The target is a bacterial cytoplasmic protein, possibly a single domain of it.

Target sequence: MKQKLLFLVFTDDACRQNHAFMYALECHALGHKVRLILEGPATACLNRLAEGGNFSQLFKRAKDSGLLEGACKTASGGCSTNEKDRDVAKIAGKEGLRLISDLDGHAGIGRFVESGYQIMIF

Starting minibinder sequence: GRESEEERYLRLAEELADEFFRRYGDSPESIAIWFEANMIMARSEGDFFRDEARYARRIRRELDRLVREARRRS

Here is the predicted structure of the unmutated complex.
Amino acid sequence: MKQKLLFLVFTDDACRQNHAFMYALECHALGHKVRLILEGPATACLNRLAEGGNFSQLFKRAKDSGLLEGACKTASGGCSTNEKDRDVAKIAGKEGLRLISDLDGHAGIGRFVESGYQIMIF
Amino acid sequence: GRESEEERYLRLAEELADEFFRRYGDSPESIAIWFEANMIMARSEGDFFRDEARYARRIRRELDRLVREARRRS
Repeated sequence: MKQKLLFLVFTDDACRQNHAFMYALECHALGHKVRLILEGPATACLNRLAEGGNFSQLFKRAKDSGLLEGACKTASGGCSTNEKDRDVAKIAGKEGLRLISDLDGHAGIGRFVESGYQIMIF
Repeated sequence: GRESEEERYLRLAEELADEFFRRYGDSPESIAIWFEANMIMARSEGDFFRDEARYARRIRRELDRLVREARRRS
């Protein structure tokens, strides 16, 4: 049975981050409805895009497949006026990744729960 | 503050993930077990978002089973 899956990535662990993207892409290829949100410490994974390695390829595939709902605006430093605190938000902007702030500056999940999404936390 | 049903579920799910990964590590094998357990839960017809105790009991049971199966294969 096809599922609706929201991948919430909170971990700062690179291996868990990589696998969250891998499994999101696998579920998408199997015909599931998949969205992915970067939350908390995981928003810093955008700094790894400069490395040009495996994570960059996974990220690009997820983006090109339309899976990336966005990143939490507050966790990304998008609300900060201190420029060095905004580095992750600047990378998100360059990548066209939405900074989500619909729950008082943070990324809410209510609209997904109401739509029948199962939440996959990494 | 007021905590929604979703926020309570997320907090529980984060606690379960932390518990599992503290015990077994962040290896690719552990992550695969975590993912498989979560897919079993997602395929279930149960409404686990509204019955947190049932969710916790069920996912712990599936994780324990999957860990035992992985150990027999190694």

Everything said here about structures, binding and outcomes comes from computational prediction, not from measurement.

Round 1 tries Asp26Tyr, and the modelled interaction gets much weaker. The binder's Asp26 sits in the loop between its first two helices, where it forms a salt bridge with the target's Arg16 and lies against the like-charged Asp13. Tyrosine removes that repulsion but also gives up the salt bridge and adds a bulky ring. The variant cannot be placed reliably on the target, which suggests that the small, charged side chain is worth more than the repulsion costs.

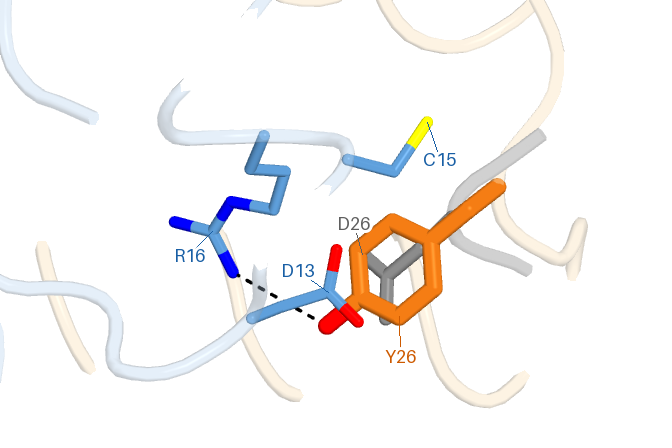
Asp26Tyr near the target's Asp13, Cys15 and Arg16, with the old side chain in gray, the new one in orange and target residues in blue. Here and below, any dashes link polar atoms that lie close in one sampled model; the text counts only contacts that most of the models share.

In round 2, Ile31Phe is predicted to be very harmful. Ile31, on the binder's second helix, nestles among the target's Cys15, Arg16, His19 and Phe122. With phenylalanine there, no dependable binding arrangement emerges. Both residues are hydrophobic, so the likely problem is shape: a broad, rigid ring may not fit where the compact isoleucine does.

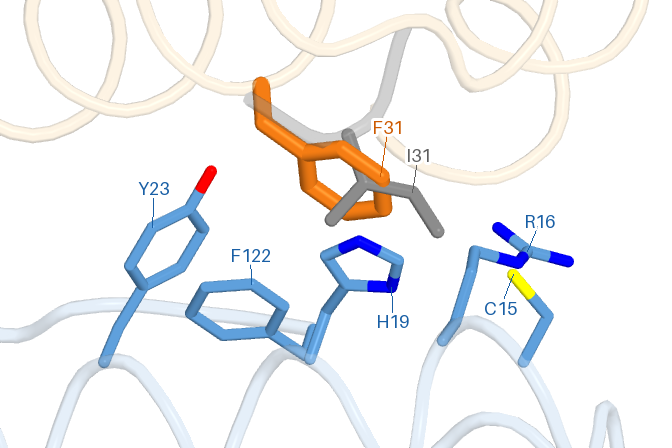
Ile31Phe with the target's Cys15, Arg16, His19, Tyr23 and Phe122.

Round 3 makes Ala42Leu, which greatly weakens the modelled interaction. Ala42 lies farther along the second helix and rests against Gln118 on a target strand. The position of the leucine variant on the target is uncertain. A methyl group lets a helix approach closely, and a longer side chain may hold the two surfaces apart.

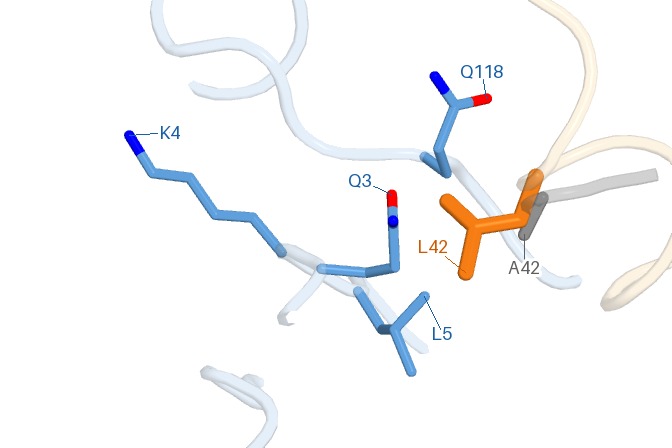
Ala42Leu with the target's Gln3, Lys4, Leu5 and Gln118.

Round 4 combines Glu6Ala with Ile31Leu, and the pair is predicted to do serious harm. Glu6, on the binder's first helix, leans on the target's Val113, a contact that alanine may be too short to keep. Leucine matches the size of the binder's Ile31 but branches farther from the backbone, so it could fit differently by the target's His19 and Phe122. The complex is no longer well defined, and neither mutation is tested alone to show which is responsible.

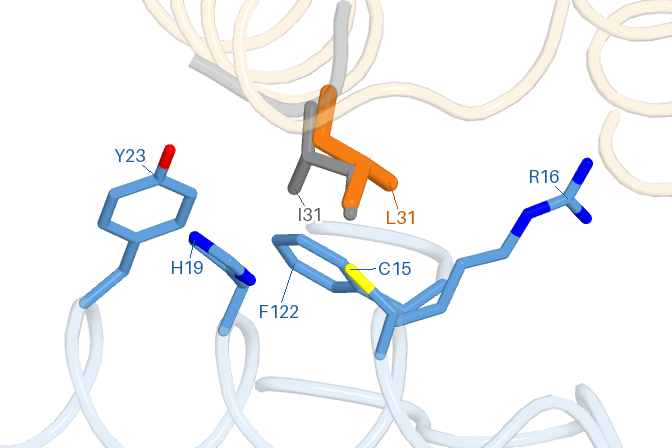
Ile31Leu with the target's Cys15, Arg16, His19, Tyr23 and Phe122.

With Ala32Ile and Ala42Leu in round 5, the modelled interaction again gets far weaker. Both enlarge alanines on the second helix, one that only grazes the target's Tyr23 and one that sits against its Gln118. No trustworthy placement results. Ala42Leu is damaging enough by itself to account for this, so little can be learned about isoleucine at position 32.

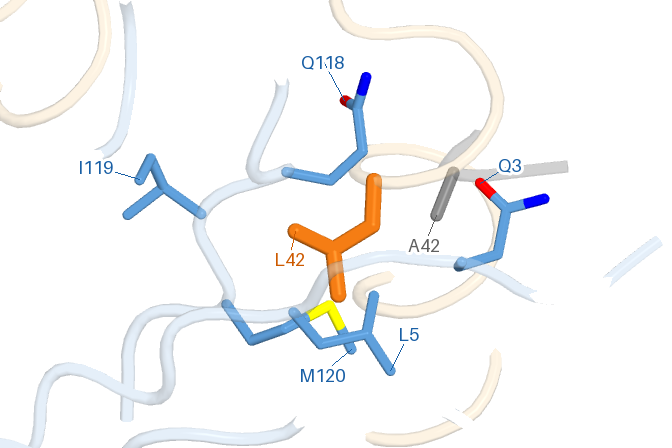
Ala42Leu, with the variant laid onto the earlier design's pose, beside the target's Gln3, Leu5, Gln118, Ile119 and Met120.

Round 6 tests Ala13Glu, a mutation predicted to be strongly harmful. The binder's Ala13, on the first helix, makes only glancing contact with the target's Ile121, yet the glutamate variant finds no convincing way to dock. A plausible reason is that it pushes a larger, charged group toward a hydrophobic strand, where the charge would lose water without gaining a partner.

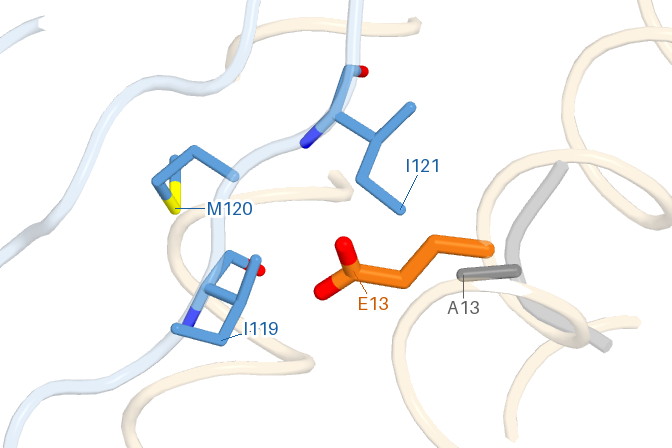
Ala13Glu, with the variant overlaid on the earlier design's pose, beside the target's Ile119, Met120 and Ile121.

Ala37Ile, in round 7, makes the modelled interaction much weaker. Ala37 is on the second helix and has no consistent contact with the target, so the contacts do not explain why the variant's placement becomes unreliable. A bulky, beta-branched residue might disturb the helix or the binder's own packing.

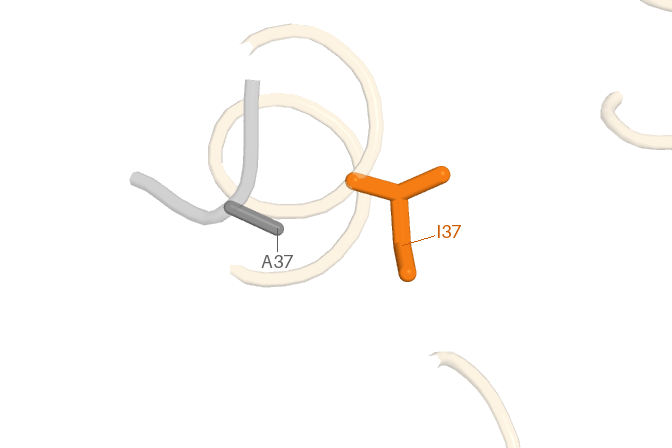
Ala37Ile, with no target residue close enough to be drawn.

Round 8 introduces Glu14Leu, and the modelled interaction gets stronger. Glu14, on the first helix, lies against the target's Phe10 and Ile121, and leucine keeps the same partners. The gain probably comes from covering these hydrophobic side chains with a hydrocarbon instead of a carboxylate. Elsewhere, the binder's Asn38 now touches the target's Ile121 and hydrogen bonds to its backbone, while the binder's Glu6, Pro28 and Ile31 lose contact with the target's Val113, Cys15 and Phe122, respectively. This variant becomes the best design so far, and Leu14 is carried forward.

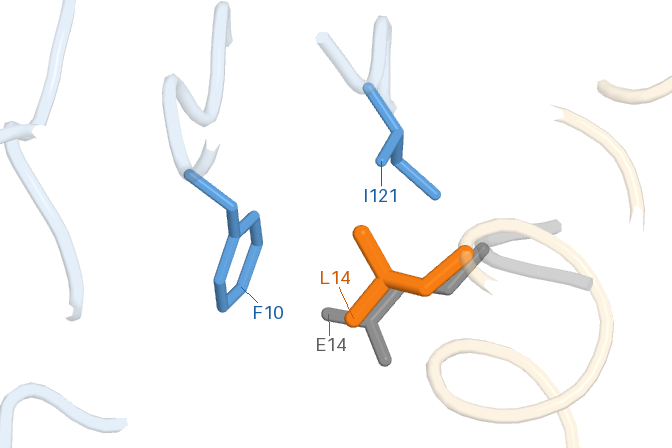
Glu14Leu with the target's Phe10 and Ile121.

Round 9 adds Ile31Phe and Ala32Gly to that design, and the combination is predicted to be very harmful. Before the change, the binder's Ile31 touches the target's Cys15, Arg16 and His19, and its Ala32 brushes the target's Tyr23. Afterwards the binder has no reliable position. The result resembles that of Ile31Phe alone, so shrinking the neighboring residue does not appear to make room for the ring.

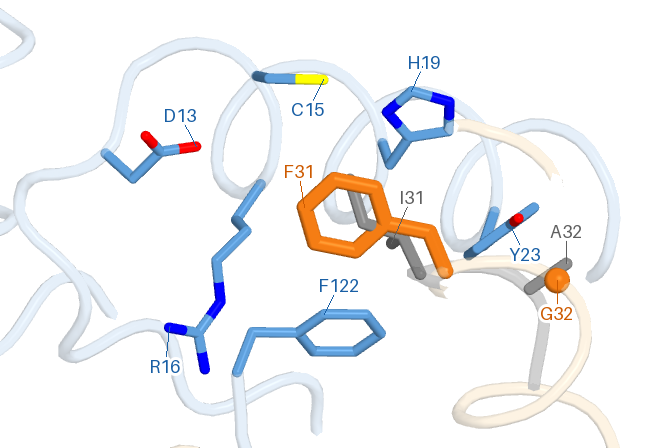
Ile31Phe and Ala32Gly with the target's Asp13, Cys15, Arg16, His19, Tyr23 and Phe122.

Round 10 returns to Asp26Tyr, now alongside Leu14, and the modelled interaction weakens sharply. In the best design so far, the binder's Asp26 still pairs with the target's Arg16 next to Asp13. Replacing it once more leaves the complex uncertain, so better packing on the first helix does not seem to make up for changing this loop residue.

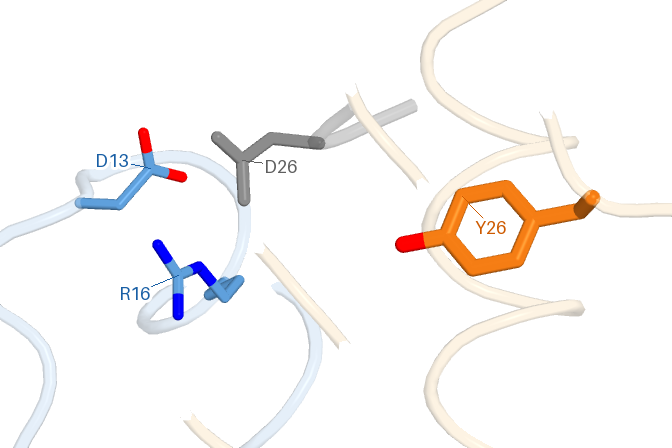
Asp26Tyr, with the variant laid onto the earlier design's pose, beside the target's Asp13 and Arg16.

In round 11, Leu10Ile is predicted to be helpful. The binder's Leu10, one helical turn from Leu14, contacts the target's Ile109 and Ile121. Isoleucine keeps Ile121 and trades Ile109 for the target's Leu8 and Phe10. Size and hydrophobicity hardly change, so the benefit likely reflects shape, with a branch nearer the backbone fitting this nonpolar patch more closely. Ile10 joins Leu14 in the best design so far.

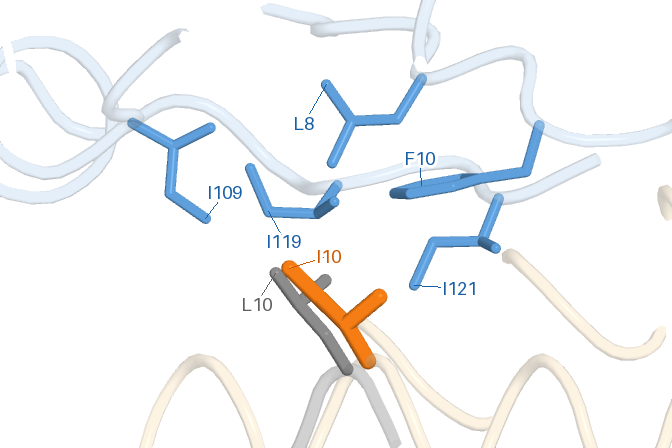
Leu10Ile with the target's Leu8, Phe10, Ile109, Ile119 and Ile121.

Round 12 pairs Tyr9Phe with Ala32Gly, and the modelled interaction strengthens. On the first helix, Tyr9 lies against the target's Ile121, whereas Phe9 lies against Ile119. Dropping the hydroxyl may suit these hydrophobic neighbors. Gly32, like the alanine before it, only skims the target's Tyr23, but it might let the second helix settle differently. The binder's Pro28, Phe35 and Met39 pick up contacts with the target's Cys15, Cys27 and Leu5, respectively, while its Asn38 loses both the packing and the hydrogen bond with the target's Ile121. The credit cannot be divided between the mutations, and both enter the best design so far.

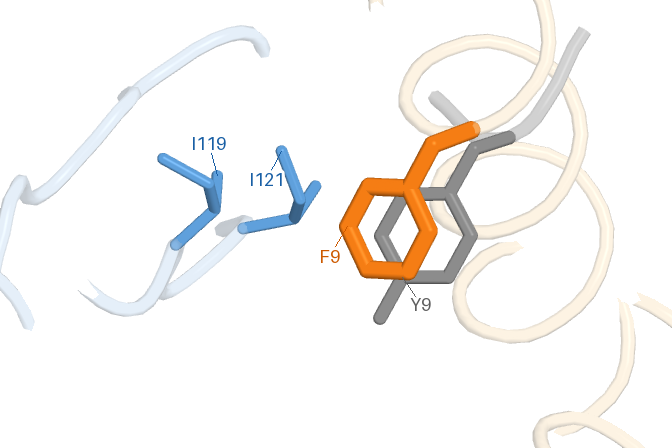
Tyr9Phe with the target's Ile119 and Ile121.

Asp26Tyr and Ile31Phe come together in round 13 and are predicted to be severely harmful. The binder's Asp26 supplies the salt bridge to the target's Arg16, and its Ile31 fits between that arginine and the target's Cys15, His19 and Phe122. With aromatic rings at both positions, no credible complex is obtained. Each mutation is damaging separately, and there is no sign that they compensate for one another.

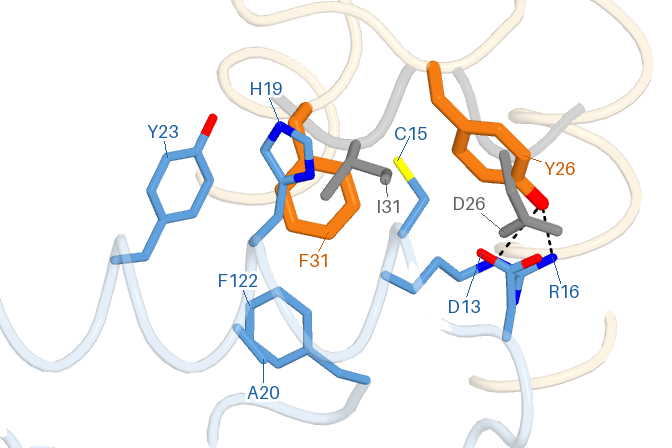
Ile31Phe and Asp26Tyr with the target's Asp13, Cys15, Arg16, His19, Ala20, Tyr23 and Phe122.

Round 14 applies Glu5Arg and Ile31Phe, leaving the modelled interaction far weaker. Glu5, near the start of the first helix, has no lasting contact with the target, while the binder's Ile31 is still enclosed by the target's Cys15, Arg16, His19 and Phe122. The variant's placement is doubtful. Phenylalanine is the likelier cause given the earlier rounds, and the effect of the charge reversal remains unknown.

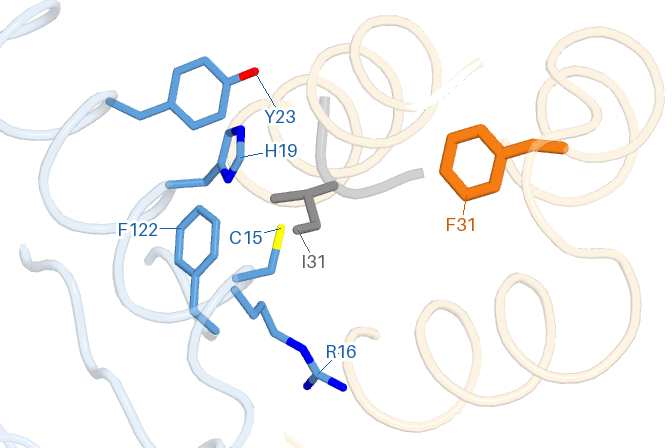
Ile31Phe, with the variant overlaid on the earlier design's pose, beside the target's Cys15, Arg16, His19, Tyr23 and Phe122.

Round 15 tests Ile31Phe alone on the best design so far, and the predicted harm is again large. The isoleucine's snug fit against the target's Cys15, Arg16, His19 and Phe122 gives way to an unresolved binding position. Since this happens both here and in the starting design, the ring itself seems ill suited to the site, even with glycine next door.

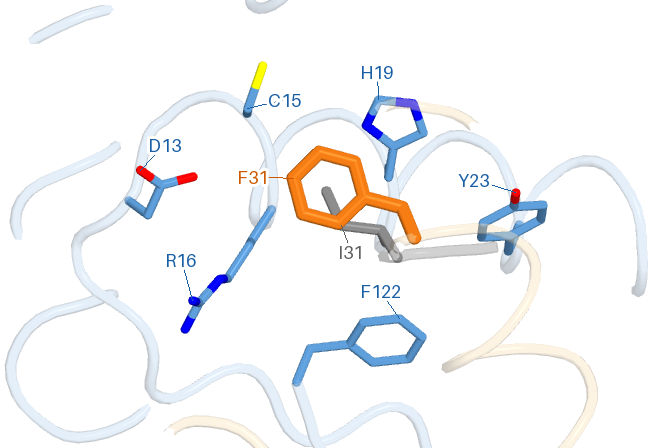
Ile31Phe with the target's Asp13, Cys15, Arg16, His19, Tyr23 and Phe122.

Under Phe21Glu and Asn38Tyr in round 16, the modelled interaction gets much weaker. Phe21, on the first helix, lies against the target's Arg16, and Asn38, on the second, against the target's Met120. Glutamate could in principle pair with the arginine, but it sacrifices a broad packing surface, and tyrosine may crowd the target's strand. The variant does not dock with any certainty, and either mutation or both could be responsible.

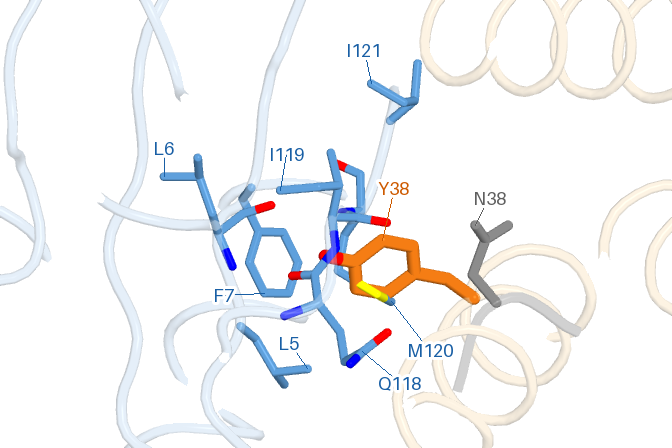
Asn38Tyr, with the variant laid onto the earlier design's pose, beside the target's Leu5, Leu6, Phe7, Gln118, Ile119, Met120 and Ile121.

Round 17 brings Gly32Leu and Met39Ile, together predicted to be very harmful. Both are on the second helix, where Gly32 lightly touches the target's Tyr23 and Met39 reaches the target's Leu5 and Met120. Leucine may be too large for the first site, and the shorter, stiffer isoleucine may lack methionine's reach at the second. No reliable complex remains, and the two effects cannot be separated.

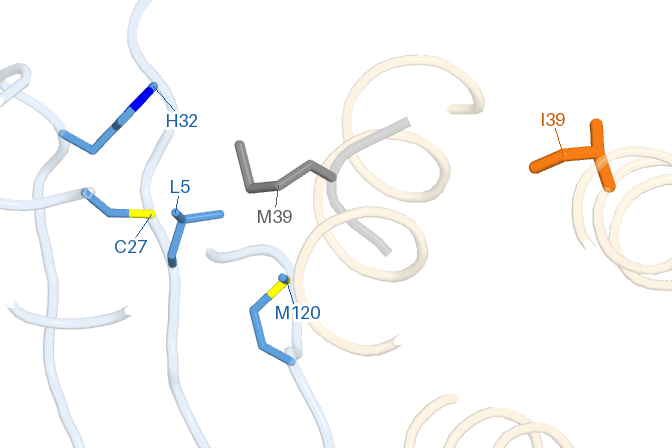
Met39Ile, with the variant overlaid on the earlier design's pose, beside the target's Leu5, Cys27, His32 and Met120.

The best design overall is the one from round 12, carrying Tyr9Phe, Leu10Ile, Glu14Leu and Ala32Gly. Its modelled interaction is far stronger than that of the starting design, and its interface is predicted with confidence.

Final sequence: GRESEEERFIRLALELADEFFRRYGDSPESIGIWFEANMIMARSEGDFFRDEARYARRIRRELDRLVREARRRS

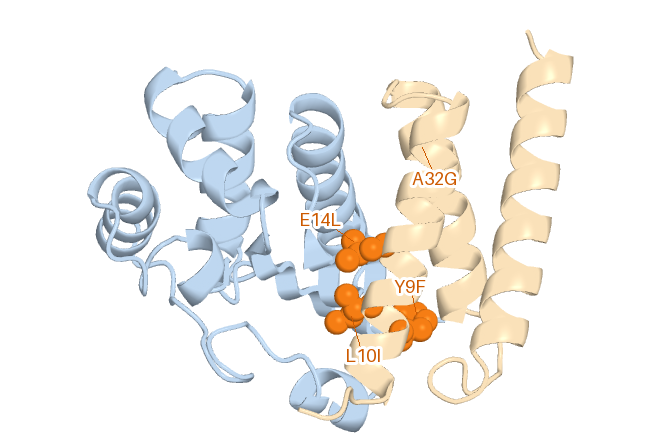
The whole final complex, with the target in pale blue, the binder in pale orange and the side chains that differ from the start as orange spheres.

Against this target, the predictions favor a hydrophobic face on the binder's first helix. In the final model, the binder's Phe9, Ile10, Ala13 and Leu14 together cover the target's Leu8, Phe10, Ile109, Ile119 and Ile121. The clearest preferences are leucine over glutamate at position 14, isoleucine over leucine at position 10 and alanine over glutamate at position 13. Phe9 is favored in combination with Gly32.

Around the target's Arg16, the predictions favor keeping aspartate at binder position 26 for the salt bridge and the compact isoleucine at position 31, with Phe21 and Pro28 packing nearby. On the second helix, the binder's Trp34 hydrogen bonds to the backbone of the target's Ile121, and its Phe35 sits among the target's Phe7, Tyr23, Cys27, Met120 and Phe122, although neither binder residue is varied here. The binder's Asn38 and Met39 cover the target's Met120 and are changed only in pairs, so the case for keeping them is less direct.

The predictions argue against aromatic rings at binder positions 26 and 31, charge beside the target's hydrophobic patch, and bulky replacements for the binder's Ala37 and Ala42, with more tentative support for keeping position 32 small. What they favor is nonpolar side chains that match the target's shape with little added volume, together with the retained charge pair at the target's Arg16.